# Nanobody substitutions at the surface of a Gp4-like primase/helicase domain

A helical glutamate sat in the binding site, a negative charge flanked by small and hydrophobic side chains and by two stretches of loop. It belonged to the target, a bacterial DNA primase/helicase Gp4 N-terminal bacteriophage T7-like domain-containing protein.

Target sequence: MMNIYQELNMANRDEAVIFLKSLICEKPQPCPICGGKLDFLHKKAKKSNCDWICKECGKRYDTIKILDRINE

Starting nanobody: EVQLVESGGGLVKPGGSLRLSCAASGFTIEDNTMAWFRQAPGKEREFVSKIYLNGNTFYADSVKGRFTISRDNAKNSLYLQMNSLRAEDTAVYYCARMDYTYGRHSLIWGQGTLVTVSS

Modelled complex:
């Protein structure tokens, strides 16, 4: 069974918080799965910094969902 | 029989440089996301840097511009070049394979190498 850190390919909460902050600040670090570039899933969406997709592997990242999971 | 063995730690004065090495066996480092973490006495293990499958890199803000992660696929080794060292860089440094996939257990750590930055 994989926890959120395993799903993100991350060691701990500290690393996951760094990642979340990069998304919120709209300066994303590379995709944690493959290293590819992250871009907005919906460029004109009202939550522009909440949904991201890796242009290389297609993995999606929902910042609100991730935040909720690390605070469980 | 997966192993990571770190080396290159030691005592260095502030402003100095060190190069850490991590020799991998039992797997190919090029096929994995690899990372450096560190742990100072009394603190939790913290992220330093990682190099992704595609060769892109990422650094913690505290080391960005001073540390450089790299790999040598022919030697199956990971490196951390540490420049402009500060007392707060004192820690045990760990090499890691970041390989969480469905059905896998894990993140693999080396045993660590001690870096002490002191006058």
């Amino acid at each position: 069974m994989m926890n959120i850190y395993q799903e993100l390919n991350m060691a701990n909460r500290d690393e996951a918080v760094i990642f979340l902050k990069s998304l919120i600040c709209e300066k994303p670090q590379p995709c944690p799965i493959c290293g590819g570039k992250l871009d907005f899933l919906h460029k004109k969406a009202k939550k522009s910094n909440c949904d991201w997709i890796c242009k290389e592997c297609g993995k999606r990242y929902d910042t609100i969902k991730i935040l909720d999971r690390i605070n469980e | 029989e997966v192993q990571l063995v770190e080396s290159g730690g030691g005592l260095v004065k502030p402003g100095g440089s060190l190069r850490l090495s991590c020799a991998a066996s039992g797997f190919t480092i090029e096929d994995n996301t690899m990372a450096w973490f560190r742990q100072a006495p009394g603190k939790e293990r913290e992220f330093v840097s990682k190099i992704y499958l595609n060769g892109n890199t990422f650094y913690a803000d505290s080391v960005k511009g001073r540390f450089t992660i790299s790999r040598d696929n022919a030697k199956n080794s990971l490196y951390l070049q540490m420049n402009s060292l500060r007392a707060e860089d004192t820690a045990v440094y760990y090499c890691a394979r970041m390989d969480y996939t469905y059905g896998r257990h894990s993140l693999i750590w080396g045993q660590g190498t001690l870096v002490t930055v002191s006058s």

All structures and outcomes here came from computational prediction, and real binding may differ. Residues are numbered sequentially along each chain, without an antibody numbering scheme. Every substitution was made in the binder, on the best design so far, called the template.

In the starting model, binder K50 formed a salt bridge with that glutamate, target E15. Framework residues F37, F47 and W109 covered target A11, E15 and I18. CDR2 lay along the target loop from Q29 to G35, while CDR3 met target N9, M10 and A11.

## CDR3 and the target's N-terminal segment

Y100L gave a large predicted loss. Binder Y100 had rested against target N9, and with leucine in its place the nanobody could not be positioned reliably. The tyrosine's ring, its hydroxyl or both may have supplied something that a branched aliphatic side chain could not.

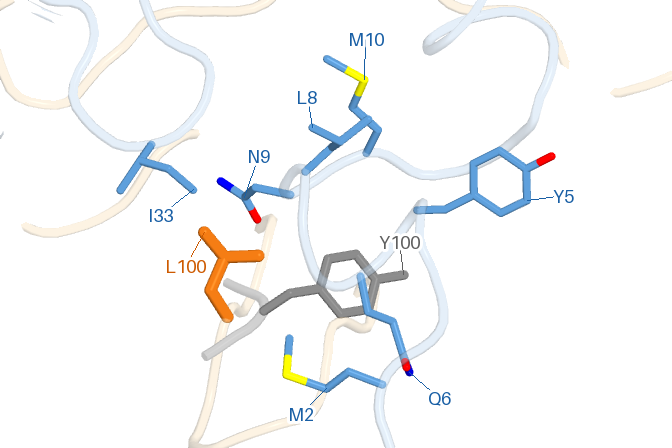
Y100L laid onto the earlier design's pose near target M2, N9 and I33, with the old side chain in gray, the new one in orange and target residues in blue. Throughout, dashed lines are the polar contacts of just the one model drawn; the description keeps to bonds found in a majority of the models.

H105Y came out ahead in the prediction and became the template. Whereas the histidine had only grazed target Q6, the tyrosine lay against Q6, N9 and M10 and hydrogen-bonded to the M10 backbone. Binder Y100 also picked up a contact with target M2. The longer aromatic side chain probably bridged a gap, bringing both a packing surface and a hydroxyl within reach of the target.

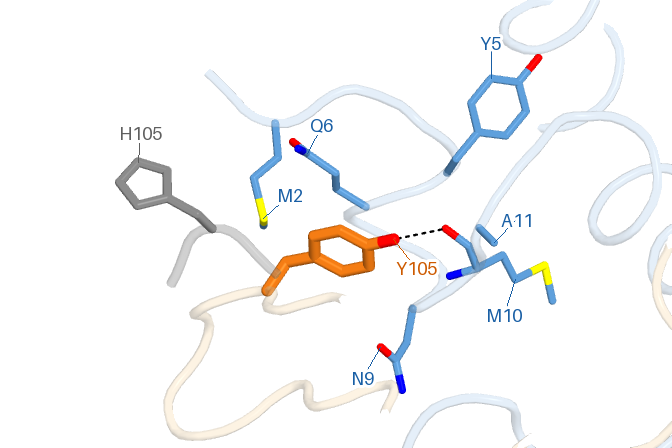
H105Y, with the old binder laid onto the new pose, beside target Q6, N9 and M10.

With M98Y, the design fell far behind in the prediction. The methionine had stretched along target N9, M10 and A11, with a backbone hydrogen bond to N9. The tyrosine still touched N9 and hydrogen-bonded to target E15, but gave up the rest. Elsewhere, binder Y100 lost target M2 and E7, while binder Y52, R104 and Y105 gained contacts with target P30, M2 and I33, respectively. In this template, the ring seemed to be accommodated only through a costly shift in CDR3 packing.

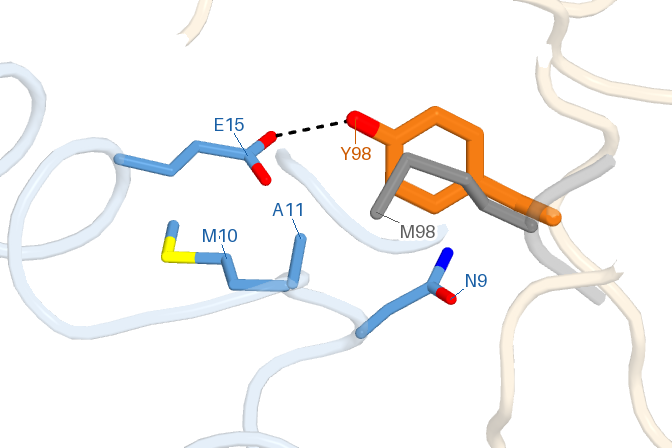
M98Y with target N9, M10, A11 and E15.

T101S left the prediction essentially unchanged and was not retained. Neither threonine nor serine made lasting contact with the target, so the methyl group that distinguishes them probably mattered little to the interface.

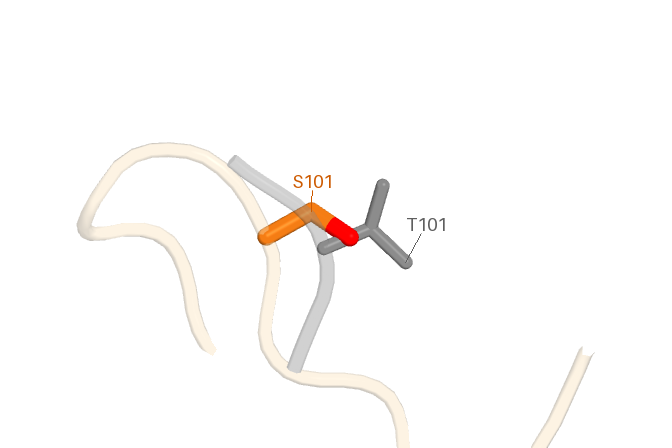
T101S, with no target residue close enough to be drawn.

## The CDR2 edge and the surface around target E15

L53K produced a predicted gain and joined H105Y in the template. This CDR2 leucine had brushed target I33 and C34, and the lysine formed no persistent contact. A charged side chain may suit a largely exposed position better than a hydrophobic one, but the contacts did not explain the gain.

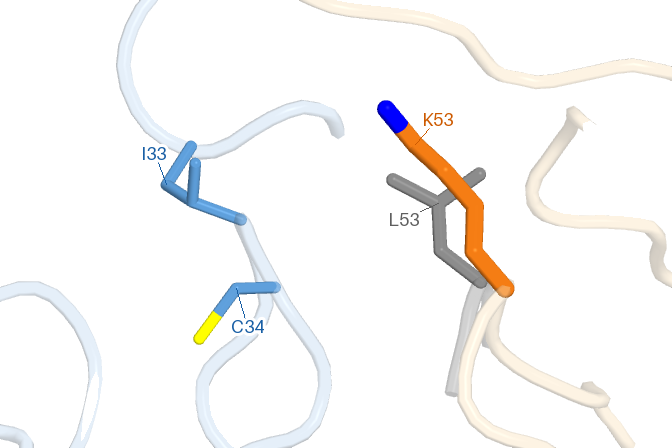
L53K near target I33 and C34.

F58Y+M98W led to a large predicted loss. In the template, binder F58 had lain against target I18, Q29 and P30, and binder M98 against target N9, M10 and A11. The variant yielded no dependable model of the complex. Either a hydroxyl in a largely nonpolar patch or a bulky indole at position 98 could have been responsible, and their effects could not be separated.

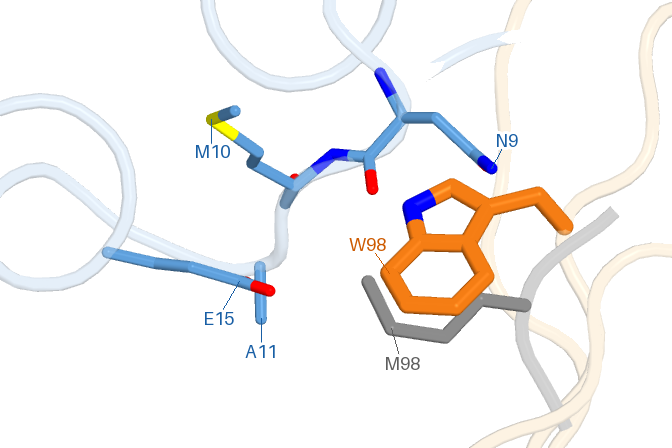
M98W beside target N9, M10, A11 and E15.

M98K finished far behind the template in the prediction. The lysine formed a salt bridge with target E15 and hydrogen-bonded to the N9 backbone, and binder K50 and Y52 added contacts along target Q29 to C31. However, the methionine's packing against target M10 and A11 disappeared. Because E15 already paired with binder K50, another positive charge may have offered too little to repay the lost packing and the cost of shedding water.

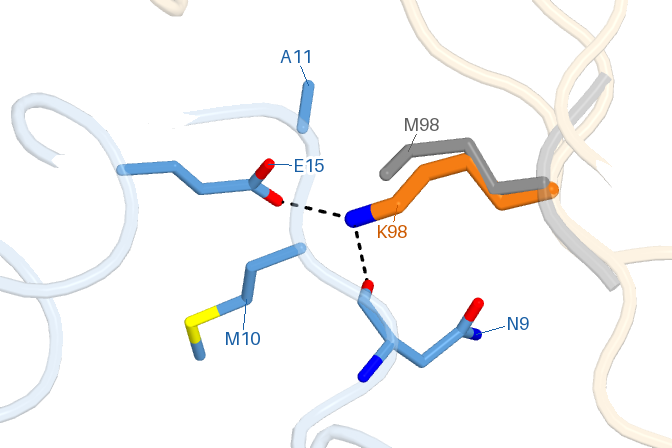
M98K with target N9, M10, A11 and E15.

E30S+M98Y came out ahead in the prediction, and both substitutions were carried forward. Binder Y98 lacked the methionine's contact with target A11 but hydrogen-bonded to E15 and packed against N9, E15 and, this time, M10. Binder F37 also reached target E15. Binder position 30, in CDR1, had no stable contact before or after.

This variant differed from the earlier M98Y variant only by E30S and the inherited L53K. Both made the binder's net charge more positive and might have altered how its loops settled, but direct contacts did not account for the reversal. The value of Y98 appeared to depend on the surrounding sequence.

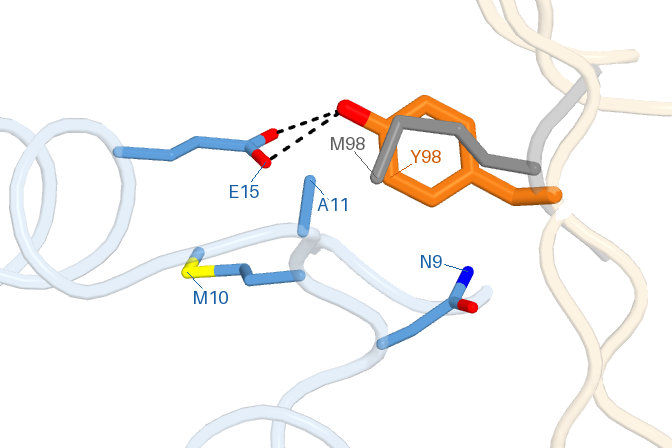
M98Y among target N9, M10, A11 and E15.

## CDR2 and CDR3 along the two target loops

A large predicted loss followed N54H+Y98F. Binder N54 had touched target G35 and hydrogen-bonded to its backbone, while binder Y98 had bonded to target E15. No reliable binding orientation emerged for the variant. Phenylalanine lacks the hydroxyl needed for the E15 bond, and histidine places its polar atoms differently from asparagine, so either change could have contributed.

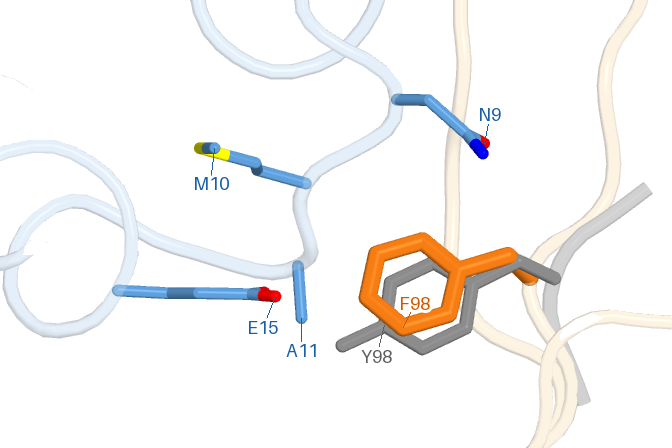
Y98F laid onto the earlier design's pose, with target N9, M10, A11 and E15.

N54S+Y100F also came out far behind in the prediction. The shorter serine only skimmed target C34 and G35, without the asparagine's hydrogen bond. In this template, binder Y100 had bonded to the backbone of target E7 and lain against E7, N9 and I33, whereas F100 made just a backbone hydrogen bond to N9. Binder Y105 also lost its packing against target M10. Each substitution removed a bond to the target's main chain, so neither could be blamed alone.

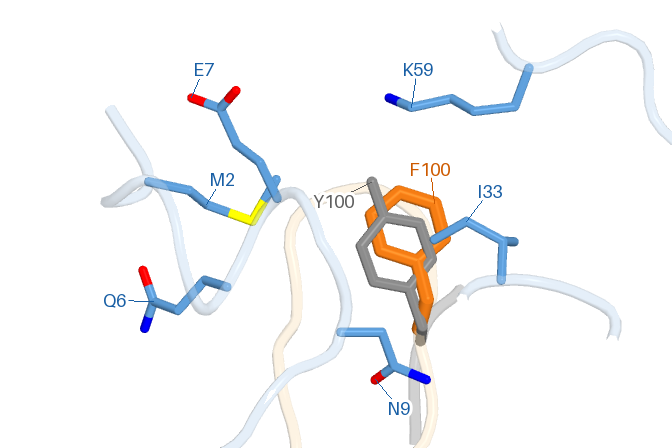
Y100F near target E7, N9 and I33.

T57M came out level in the prediction, and the template was kept. Threonine and methionine alike made only glancing contact with target P30. Although the position lay between the binder's contacting residues N56 and F58, a longer side chain found nothing more to engage.

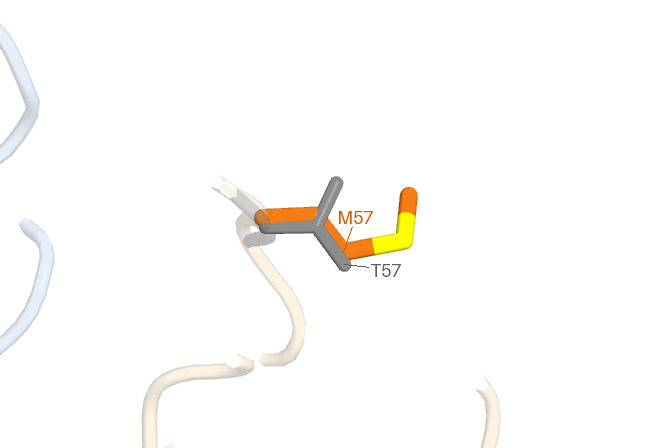
T57M, with no target residue near enough to be shown.

## CDR3 against target Q6 to M10

Y100N resulted in a predicted loss. The asparagine scarcely reached target N9 and I33, and both the packing and the hydrogen bond at target E7 were gone. Polarity alone was apparently insufficient, probably because the tyrosine ring both covered the surface and carried its hydroxyl out to the target backbone.

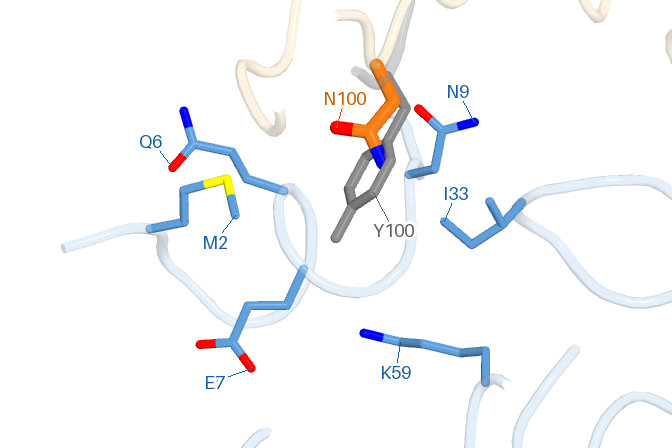
Y100N with target E7, N9 and I33.

For Y100V+Y105V, the predicted loss was large. Binder V100 retained only a faint contact with target N9. Binder V105 still lay against target Q6 and N9 but neither touched M10 nor bonded to its backbone. Binder F37 lost target E15, while binder N56 gained target P30. Valine is short and has no hydroxyl, so the pair presumably left CDR3 unable to span this surface.

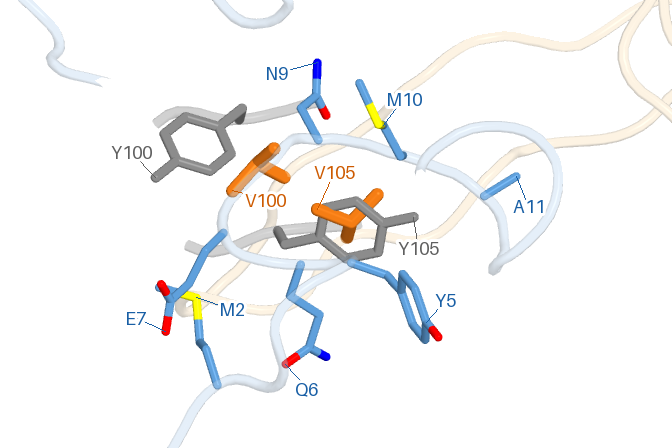
Y105V and Y100V beside target Q6, E7, N9 and M10.

Y98K+Y105H trailed the template by a wide margin in the prediction. Binder K98 kept contact with target N9 and M10, bonded to the N9 backbone and formed a salt bridge with E15, while binder K50 gained a hydrogen bond to target Q29. The restored H105 touched only target Q6, giving up N9 and M10. The result agreed with the earlier single substitutions, which had disfavored lysine at 98 and preferred tyrosine at 105, although each one's share here was unknown.

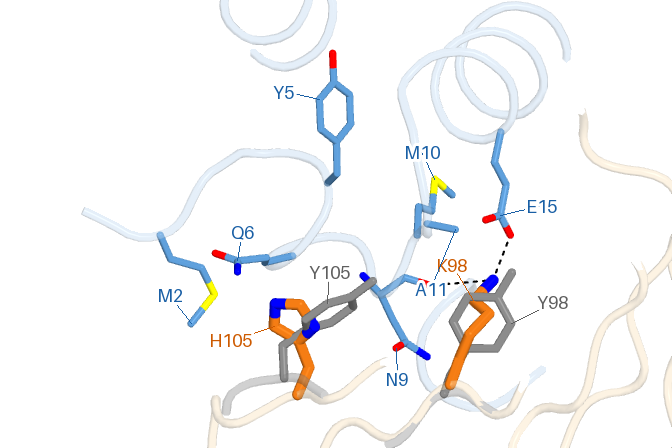
Y105H and Y98K with target Q6, N9, M10 and E15.

## Positions bordering the target loop from Q29 to G35

N54Y+Y100W brought a large predicted loss. The original side chains had hydrogen-bonded to the target backbone at G35 and E7, respectively, and after their replacement the complex could no longer be modelled with confidence. Both new residues were larger, making crowding plausible, but there was no trustworthy structure in which to locate it.

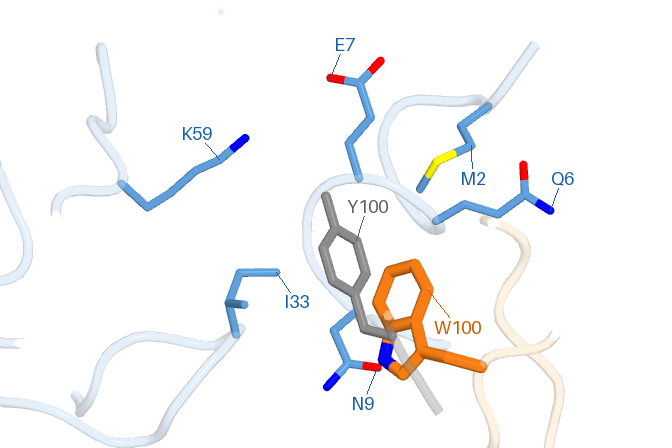
Y100W near target E7, N9 and I33.

F58E put the design far behind in the prediction. The phenylalanine had covered target I18, Q29 and P30, where a helix met the loop, and the glutamate variant had no well-defined placement. A carboxylate is costly to bury against isoleucine and proline, which suggested that this patch needed a nonpolar partner.

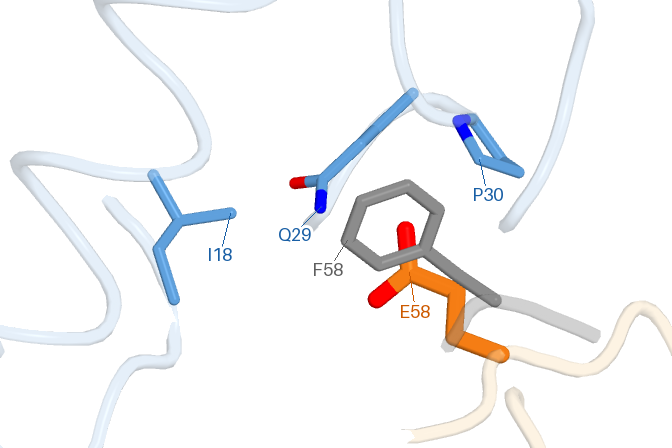
F58E facing target I18, Q29 and P30.

N54G caused a large predicted loss. Glycine made no sustained contact, forfeiting both the packing against target G35 and the hydrogen bond to its backbone. It may also have made CDR2 more flexible. This variant isolated binder position 54 and supported the inference that removing N54 had contributed to the earlier losses from paired substitutions.

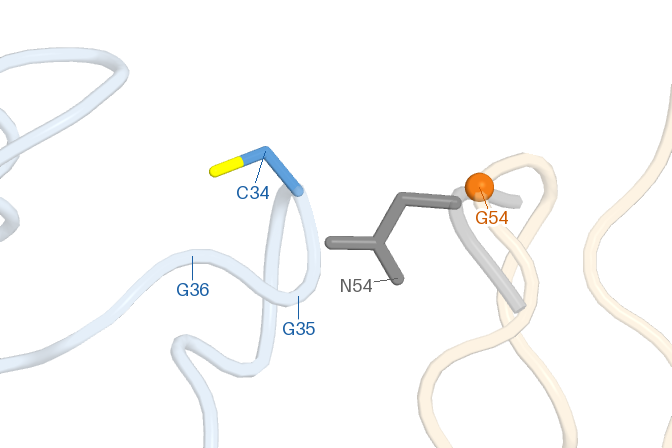
N54G beside target C34, G35 and G36.

## The interface as a whole

The best design carried E30S+L53K+M98Y+H105Y. It came out far ahead of the starting nanobody in the prediction, with a confidently modelled interface.

Final nanobody: EVQLVESGGGLVKPGGSLRLSCAASGFTISDNTMAWFRQAPGKEREFVSKIYKNGNTFYADSVKGRFTISRDNAKNSLYLQMNSLRAEDTAVYYCARYDYTYGRYSLIWGQGTLVTVSS

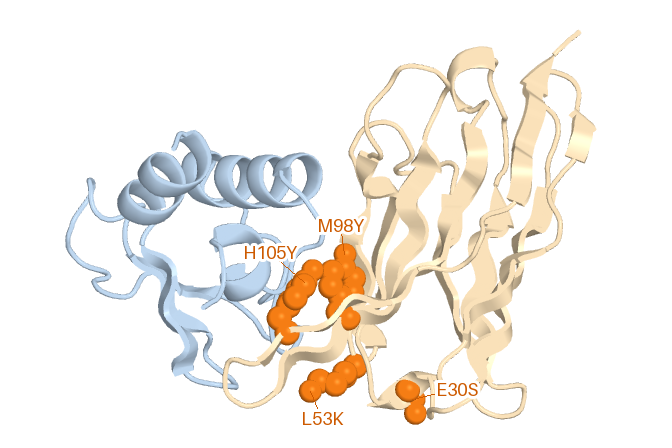
The whole final complex, with the target in pale blue, the binder in pale orange and side chains that differ from the start as orange spheres.

In CDR3, the predictions favored tyrosines that combined packing with a hydrogen bond. Binder Y100 reached the backbone of target E7 and binder Y105 that of target M10, with both lying against N9. Binder Y98 reached target E15, but was favored only in a design that also held S30 and K53.

In CDR2, they favored asparagine at 54 against the backbone of target G35, and a nonpolar ring at 58 over target I18 and P30. Binder K50, Y52 and N56 supplied further polar contacts, and binder F37, F47, L107 and W109 covered target A11, E15 and I18, although none of these was varied. Binder positions 57 and 101 were indifferent to the substitutions tried.

The predictions argued against smaller side chains at binder positions 100 and 105, replacing N54, a negative charge at 58, and lysine at 98 despite its salt bridge. Overall, they favored neutral side chains of the right length to lie against the target's loops and hydrogen-bond to its exposed backbone.